# Substitutions in a minibinder against a Pedobacter lipocalin-like protein

The binder covers a largely hydrophobic stretch of β-sheet, bordered by an exposed strand edge, polar loops and short helices. This surface belongs to the target, a lipocalin-like domain-containing protein from Pedobacter. The 89-residue minibinder pairs its first strand with the exposed edge and lays its helix across the sheet.

Target sequence: MILFTVCALLSCKKKNNDITKETLSGKWSTAGYTITLYNSSNVVVSQIVADAIKTYWTFDDTKVTLTTDNYIAARSAEYTVTKAQNTRFLHISSSEIAMYSDWEIVEQTDNILVLSADVTDRSALNYGNGQVAARGKITIRLNRVG

Starting binder: QDDDDNYARIRLYVIYLDDDGEEKEARFDIEFENGKIISIDYEGDDDDFEYYVRGLLRLLLRFLGRLLFGDDEPPTEFKNVRRPRRRRR

This is the structural model for those sequences.
């Protein structure tokens, strides 16, 4: 009986084209946050960049759990991953754990995850001197950890 | 025993264009205690804060407050740590 051989085949080392939840599984630490505002011609007119206090996003088969090193109790919600065209989306069942429930997966490798959400707070689109941006995005960069 | 265990400090950078199209930067040092912003220290042009950065900073602080502290009621108004502008007459 070759049980460890079956486990090696089931590691999915040969097939990385599955876009389902298992590609997110594991623990990820935040590396930075960016908010970017665009005018109606898609030109960047304002940007804020934050070095993040470490938070961790941990995905198992059904839930994402947010934790920090220093402060809060863990918070969890169910998640799903969908694909439209060539773009993948992370849906968190509650906006309460991460402010937004719908995230575009902008980039994913074995070690890098980049998530983006549309800025819906209209007061944030006012970026000064009577000027109003047409849209904005918040972007989180995460690195896989253990 | 120790209430101060929930203290945090972060630094933020805002990059923006002024009226002349010149790229500028402002910096914030922000202190949190028990999930609340207790101070904001701003380093940048005093006029530019009201005109170019306040809205973005509010959004980011709401986002960070939710992520770091689980707070559903992030600050709606910043504590003012700006130097008052002197009116030149």
């Amino acid at each position: 009986m070759i049980l460890f051989t079956v486990c090696a085949l089931l590691s999915c080392k040969k097939k990385n084209n599955d876009i389902t939840k298992e590609t997110l599984s594991g623990k990820w630490s935040t590396a930075g946050y960016t908010i970017t505002l665009y005018n109606s011609s898609n030109v960047v007119v304002s940007q804020i960049v934050a070095d993040a206090i470490k938070t961790y996003w941990t995905f198992d088969d059904t839930k994402v759990t947010l934790t920090t090193d220093n402060y809060i109790a863990a918070r969890s919600a169910e998640y799903t991953v969908t694909k439209a065209q060539n773009t993948r989306f992370l849906h968190i069942s509650s906006s309460e754990i991460a402010m937004y429930s719908d995230w575009e997966i902008v980039e994913q490798t074995d070690n890098i995850l980049v998530l983006s959400a549309d800025v819906t707070d209209r007061s944030a689109l006012n970026y000064g001197n009577g000027q109003v941006a047409a849209r904005g995005k918040i972007t989180i960069r995460l690195n896989r950890v253990g | 025993q120790d209430d101060d265990d929930n203290y945090a400090r972060i630094r933020l950078y805002v990059i923006y264009l002024d009226d002349d199209g010149e790229e500028k930067e402002a910096r914030f040092d922000i202190e949190f205690e028990n999930g609340k912003i207790i101070s904001i220290d701003y380093e940048g042009d005093d006029d530019d804060f009201e005109y170019y950065v306040r809205g973005l900073l509010r959004l980011l602080l709401r986002f960070l407050g939710r992520l770091l502290f689980g707070d559903d009621e992030p600050p709606t108004e910043f504590k003012n740590v700006r130097r008052p502008r002197r009116r030149r007459r």

All structures and binding outcomes here are computed predictions, not measurements. Each candidate is built on the template, the best design so far, and compared with it. Target residues are always labelled as such, and all others belong to the binder.

## F63L/R66Q

With F63L/R66Q, predicted binding holds. In the helix, F63 reaches target Y33, M99, W103, I138 and I140, while the smaller leucine keeps only target M99 and I138. Q66 preserves the packing against target M99 and the backbone hydrogen bond to target R75. The lost ring contacts carry no evident cost in this pair, and the template stays.

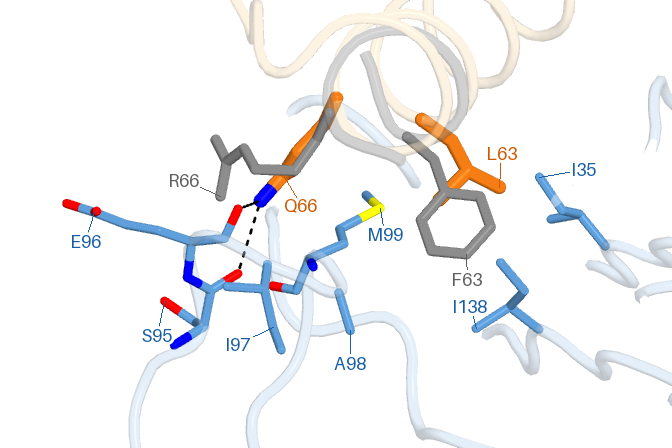
F63L/R66Q near target E96, M99 and I138, with old side chains gray, new ones orange and target residues blue. Dashes in these pictures mark polar contacts in a single prediction; the text goes by what most predictions agree on, which may be fewer bonds.

## L59V

The predicted effect of L59V on binding is neutral. Helix residue L59 lies against target I35, V119 and A124, and the shorter valine gives up target V119. The remaining hydrophobic contact may be enough, but the template keeps leucine.

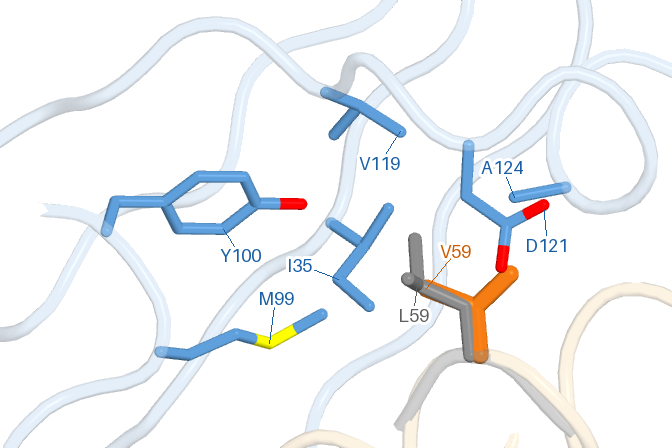
L59V among target I35, V119 and A124.

## R66M

For R66M, the computed call is no difference. Methionine retains target M99 and adds packing against target E96 and A98. The bond to target R75 survives, as it comes from the backbone. Other contacts shift both ways, including the loss of L60 against target I35, and the substitution is not kept.

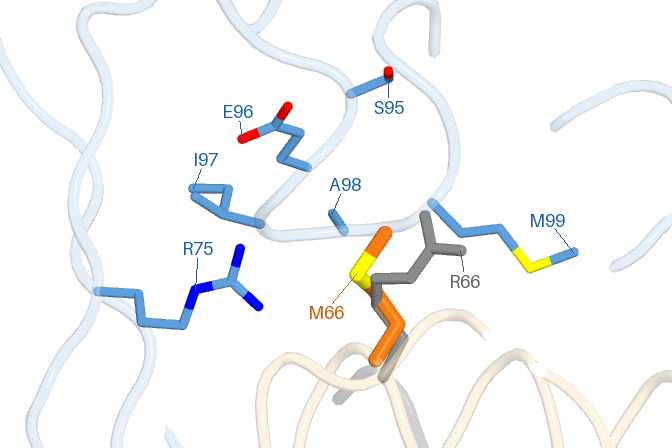
R66M beside target R75, E96, A98 and M99.

## L59M/R62F/L68F/D72M

When L59M/R62F/L68F/D72M is introduced, modelled binding holds. Along the helix, M59 loses target V119, and F62 gives up both the salt bridge to target D121 and the contact with target M99. F68 adds target T68, while loop residue M72 finds no steady partner. Gains may offset losses, and the template is unchanged.

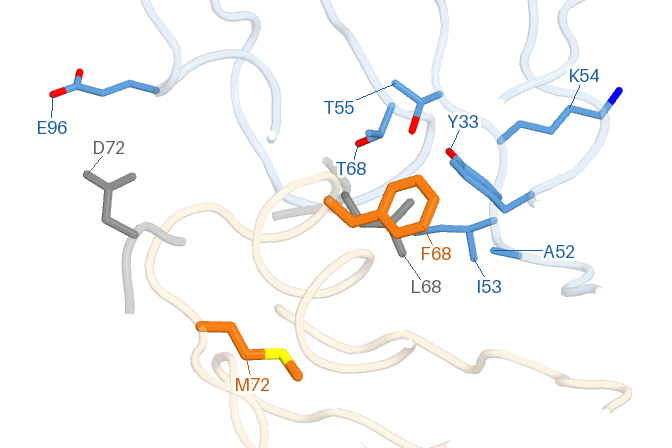
L68F/D72M with target I53, T68 and E96.

## R9F/I10V/Y51L/L56I

Judged against the template, the expected effect of R9F/I10V/Y51L/L56I is neutral. On the first strand, F9 makes no lasting contact and V10 still meets target I53. In the helix, L51 keeps a backbone bond to target N129 but loses target G128, while I56 keeps target I48 but loses target L37 and S46. This thinner packing appears tolerated, though nothing is carried forward.

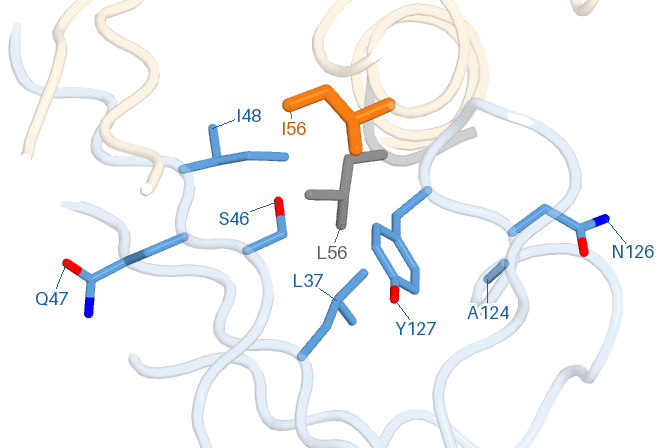
L56I near target L37, S46 and I48.

## L12N/L17V/F69L/D72V

The prediction for L12N/L17V/F69L/D72V is worse binding. In the template, strand residue L12 rests on target A50 and helix residue F69 on target I72, while L17 and D72 only graze the surface. The candidate cannot be placed reliably and is dropped. A polar side chain at 12 or the missing ring at 69 could weaken hydrophobic packing, but neither is isolated.

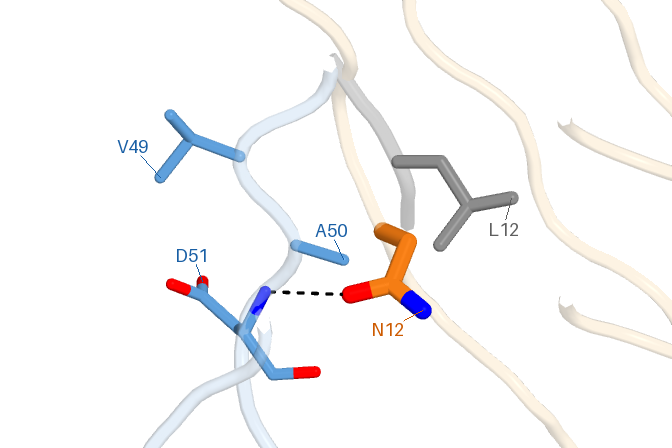
L12N beside target V49, A50 and D51.

## L12R/L17V/L59F/F69I

With L12R/L17V/L59F/F69I, predicted binding worsens. These substitutions put a charge at the position facing target A50, shorten peripheral L17, enlarge the side chain near target I35 and remove the ring beside target I72. No dependable bound arrangement emerges, so buried charge and crowding are only possible explanations. The template stands.

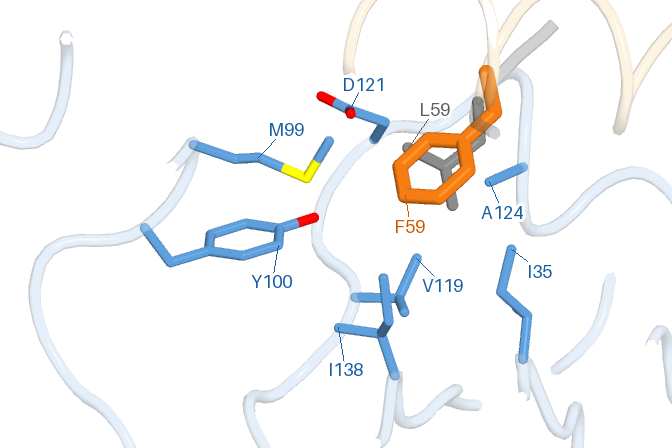
L59F among target I35, V119 and A124.

## L57R

The modelled effect of L57R is neutral. Helix residue L57 only brushes target I48, and arginine makes no stable contact, which suggests that a charge is tolerated because it lies outside the main interface. Elsewhere, R11 gains a backbone bond to target D51 and the helix sheds some packing. Leucine stays.

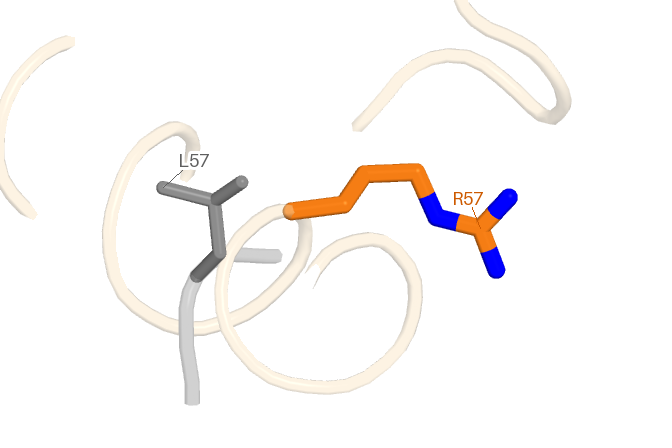
L57R, with the old binder overlaid on the new pose and no target residue close enough to draw.

## D5Y/G55K

For D5Y/G55K, the computed call is worse. Loop residue D5 has no steady partner, whereas G55 in the helix lies close to target A124 and N126. A long lysine may fit poorly where glycine needed so little room, but the pose is uncertain and D5Y could contribute. Both are discarded.

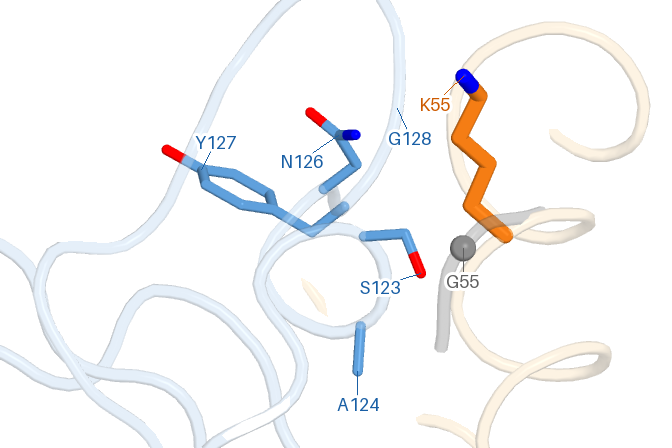
G55K near target S123, A124 and N126.

## I15S/R66K

When I15S/R66K is introduced, predicted binding improves. S15 preserves the strand pairing with target Q47 and adds a backbone hydrogen bond to target S46. K66 keeps target R75 and M99 and now lies against target E96, whose negative charge suits lysine.

Along the strand, R11 gains a backbone bond to target D51, L12 meets target I48 and Y16 meets target S46. Closer strand pairing and charge matching may both help. The pair enters the template.

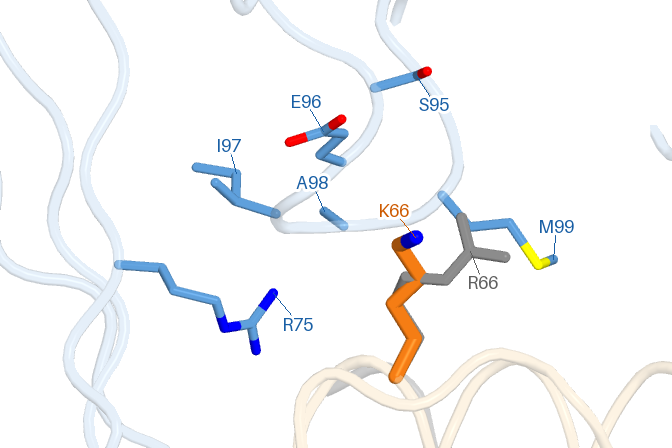
R66K beside target R75, E96 and M99.

## L12V

The expected effect of L12V, judged against the new template, is an improvement. Valine touches target I48 and A50 just as leucine does, so its own contacts do not explain the gain. Its β-branched shape favors strands and may help seat the binder: Y16 now reaches target Y127 and G128, and L60 trades target I35 for target A50. V12 is carried forward.

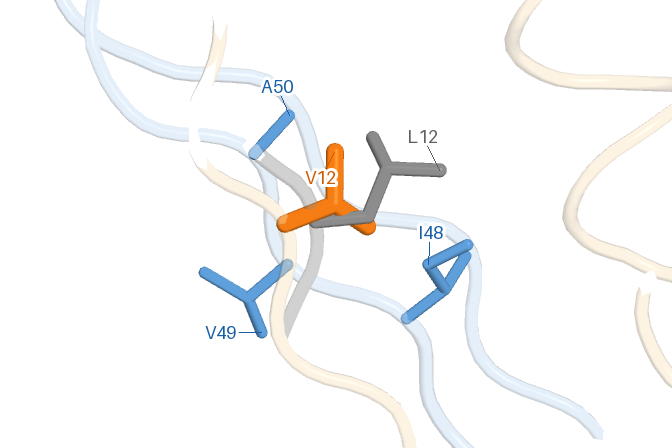
L12V against target I48, V49 and A50.

## F69Y

The prediction for F69Y is worse binding. Phenylalanine packs against target I72, whereas tyrosine only skims target N70 and I72. The added hydroxyl may need water or extra room, drawing the ring off its hydrophobic partner. The template keeps F69.

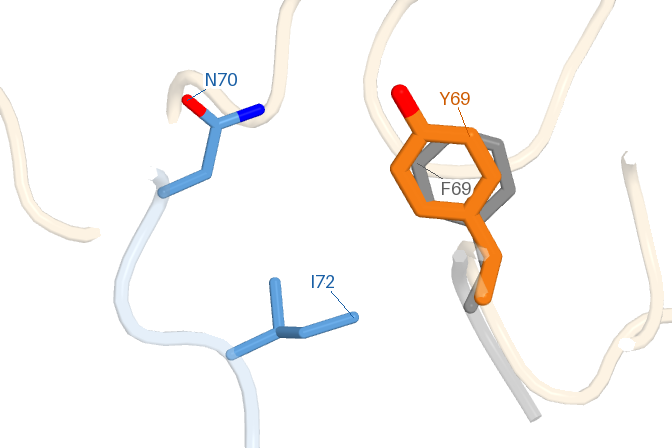
F69Y beside target N70 and I72.

## I10V/Y13R/G55D/L68N

With I10V/Y13R/G55D/L68N, modelled binding improves. V10 retains target I53 and adds target D51, while R13 maintains the backbone pairing with target V49. Where glycine made only glancing contact, D55 rests against target S123 and hydrogen-bonds to target N126. N68 stays on target I53 and replaces leucine's packing against target T55 with a hydrogen bond.

Matching polar side chains to the polar rim plausibly helps, although no substitution can be credited alone. All four join the template.

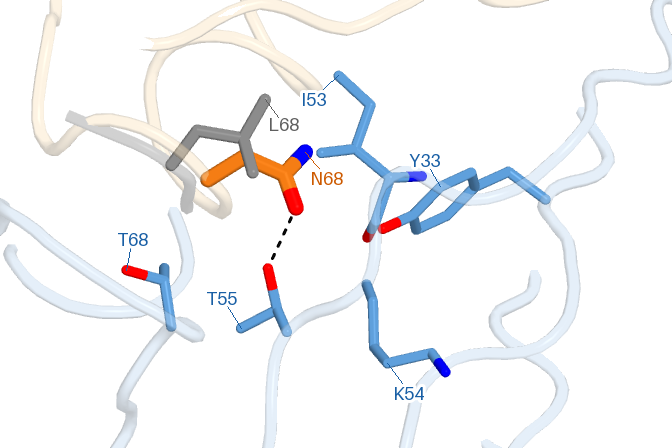
L68N near target Y33, I53 and T55.

## L17I/F28Y

The computed effect of L17I/F28Y is neutral. Isoleucine loosens the contact that L17 makes with target V45, and position 28, on the second strand, has no steady target contact with either ring. These positions seem peripheral, and neither substitution is kept.

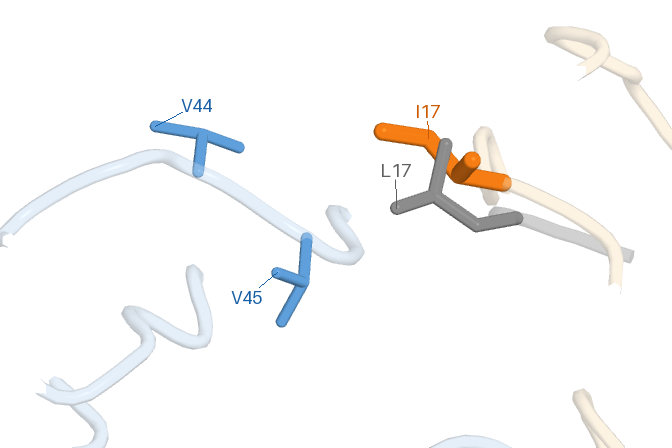
L17I beside target V44 and V45.

## L60M/L64Q/L67D/F69A

For L60M/L64Q/L67D/F69A, the predicted call is worse. M60 keeps leucine's partners, and Q64 adds hydrogen bonds to the backbone of target D51 and I53. However, D67 loses target Y33, A98 and R75, and A69 no longer reaches target I53 or I72. The new bonds apparently cannot make up for stripping hydrophobic contacts from this end of the helix. The template stays.

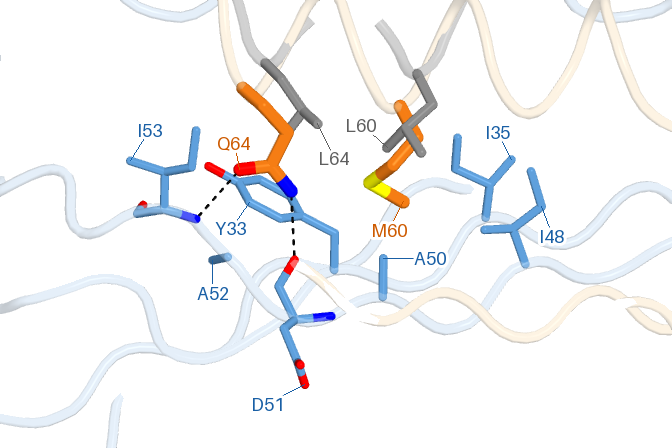
L60M/L64Q among target Y33, I35, I48, D51 and I53.

## D55L

When D55L is introduced, predicted binding worsens sharply. Leucine cannot form aspartate's hydrogen bond to target N126, and it also loses target S123. Neighboring L56 comes away from target I35 and L37. This single substitution suggests that the site prefers a short, polar side chain, which also fits the earlier result with lysine. D55 is retained.

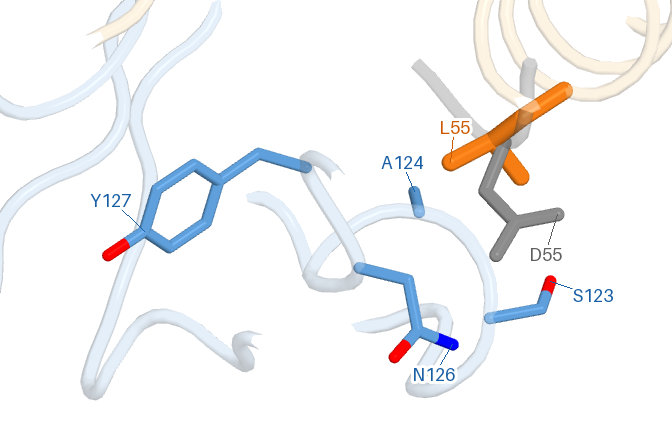
D55L near target S123, N126 and Y127.

## A8P/R13H/L67D/N68Y

The modelled effect of A8P/R13H/L67D/N68Y is a reduction in binding. On the strand, P8 still touches target I53 and H13 still pairs with target V49. D67 exchanges packing against target Y33 and A98 for a salt bridge to target R75, a hydrogen bond to target T55 and contact with target T68. Y68 loses the bond to target T55 but forms others to target I53 and Y71.

Burying aspartate may cost more than these bonds return, though proline could also strain the strand. The candidate is set aside.

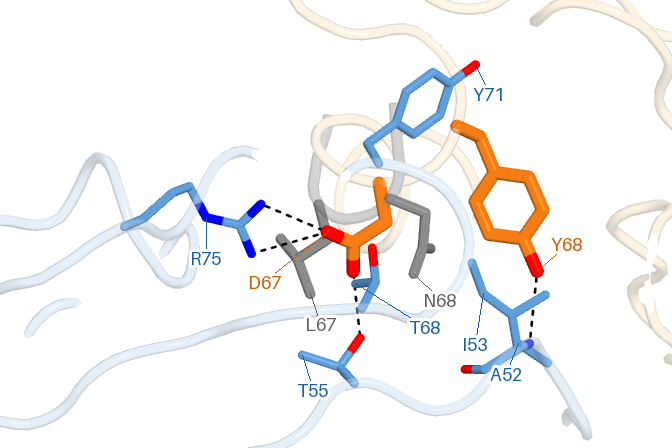
L67D/N68Y near target I53, T55, Y71 and R75, with the old binder overlaid on the new pose.

## V10L/S15Y/Y16F/L57F

The prediction for V10L/S15Y/Y16F/L57F is no difference. L10 adds target A52, and Y15 trades serine's side-chain bond to target Q47 for packing against target V49. F16 and F57 remain at the fringe. The backbone pairing persists and the extra bulk brings no evident benefit, so the template is unchanged.

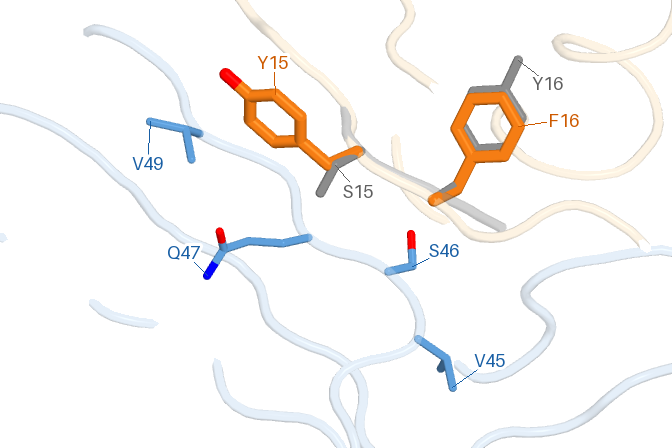
S15Y/Y16F along target V45, S46, Q47 and V49.

## D3K/S15K

With D3K/S15K, expected binding holds. Loop position 3 goes from no steady contact to merely brushing target D69. K15 loses serine's side-chain bond but keeps the backbone bonds to target S46 and Q47, suggesting that the main chain matters most here. Neither substitution is adopted.

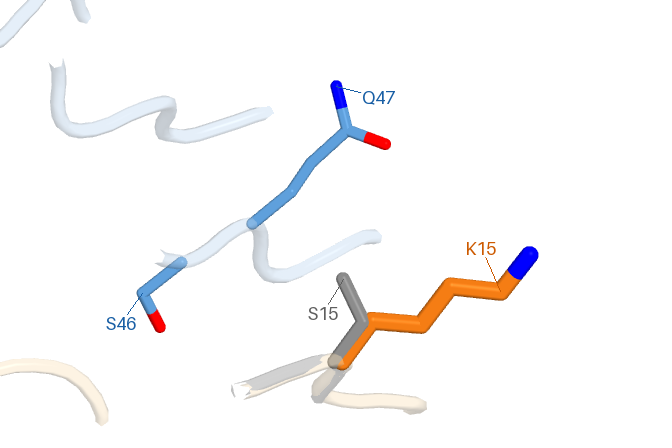
S15K beside target S46 and Q47.

## The resulting binder

The best design carries I10V/L12V/Y13R/I15S/G55D/R66K/L68N and is predicted to bind far better than the start, with a confidently modelled interface.

Final binder: QDDDDNYARVRVRVSYLDDDGEEKEARFDIEFENGKIISIDYEGDDDDFEYYVRDLLRLLLRFLGKLNFGDDEPPTEFKNVRRPRRRRR

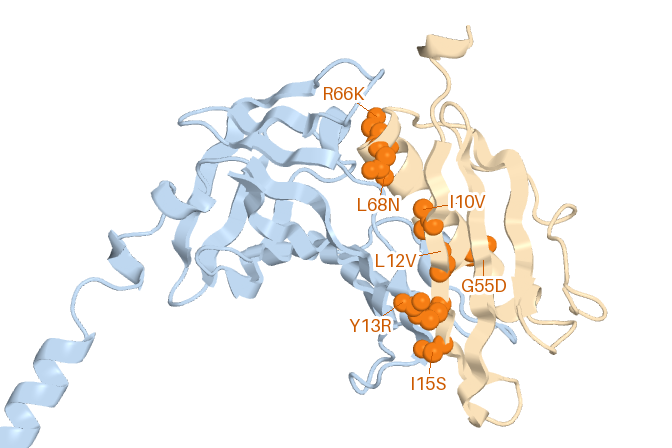
The whole final complex, with the target pale blue, the binder pale orange and side chains that differ from the start as orange spheres.

## What this target wants

The predictions favor a first strand whose backbone, at positions 11, 13 and 15, pairs with target D51, V49 and Q47. Position 15 accepts varied side chains, while position 12, facing target I48, does better with valine than with leucine.

They also favor a hydrophobic helix face, with L56, L59, L60, F63, L64 and L67 covering the patch around target Y33, I35, I48 and M99. Some nonpolar exchanges are tolerated at 56, 59 and 63. Position 69, beside target I72, prefers phenylalanine.

At the rim, the best-supported polar choice is aspartate at 55, bonded to target N126. Lysine at 66 forms a salt bridge with target E96 in the final model, and asparagine at 68 bonds to target T55, although each arrives alongside other substitutions.

The predictions argue most directly against leucine at 55 and tyrosine at 69. Combined substitutions also caution against lysine at 55, asparagine or arginine at 12, smaller side chains at 69 and aspartate at 67, even when it gains a salt bridge.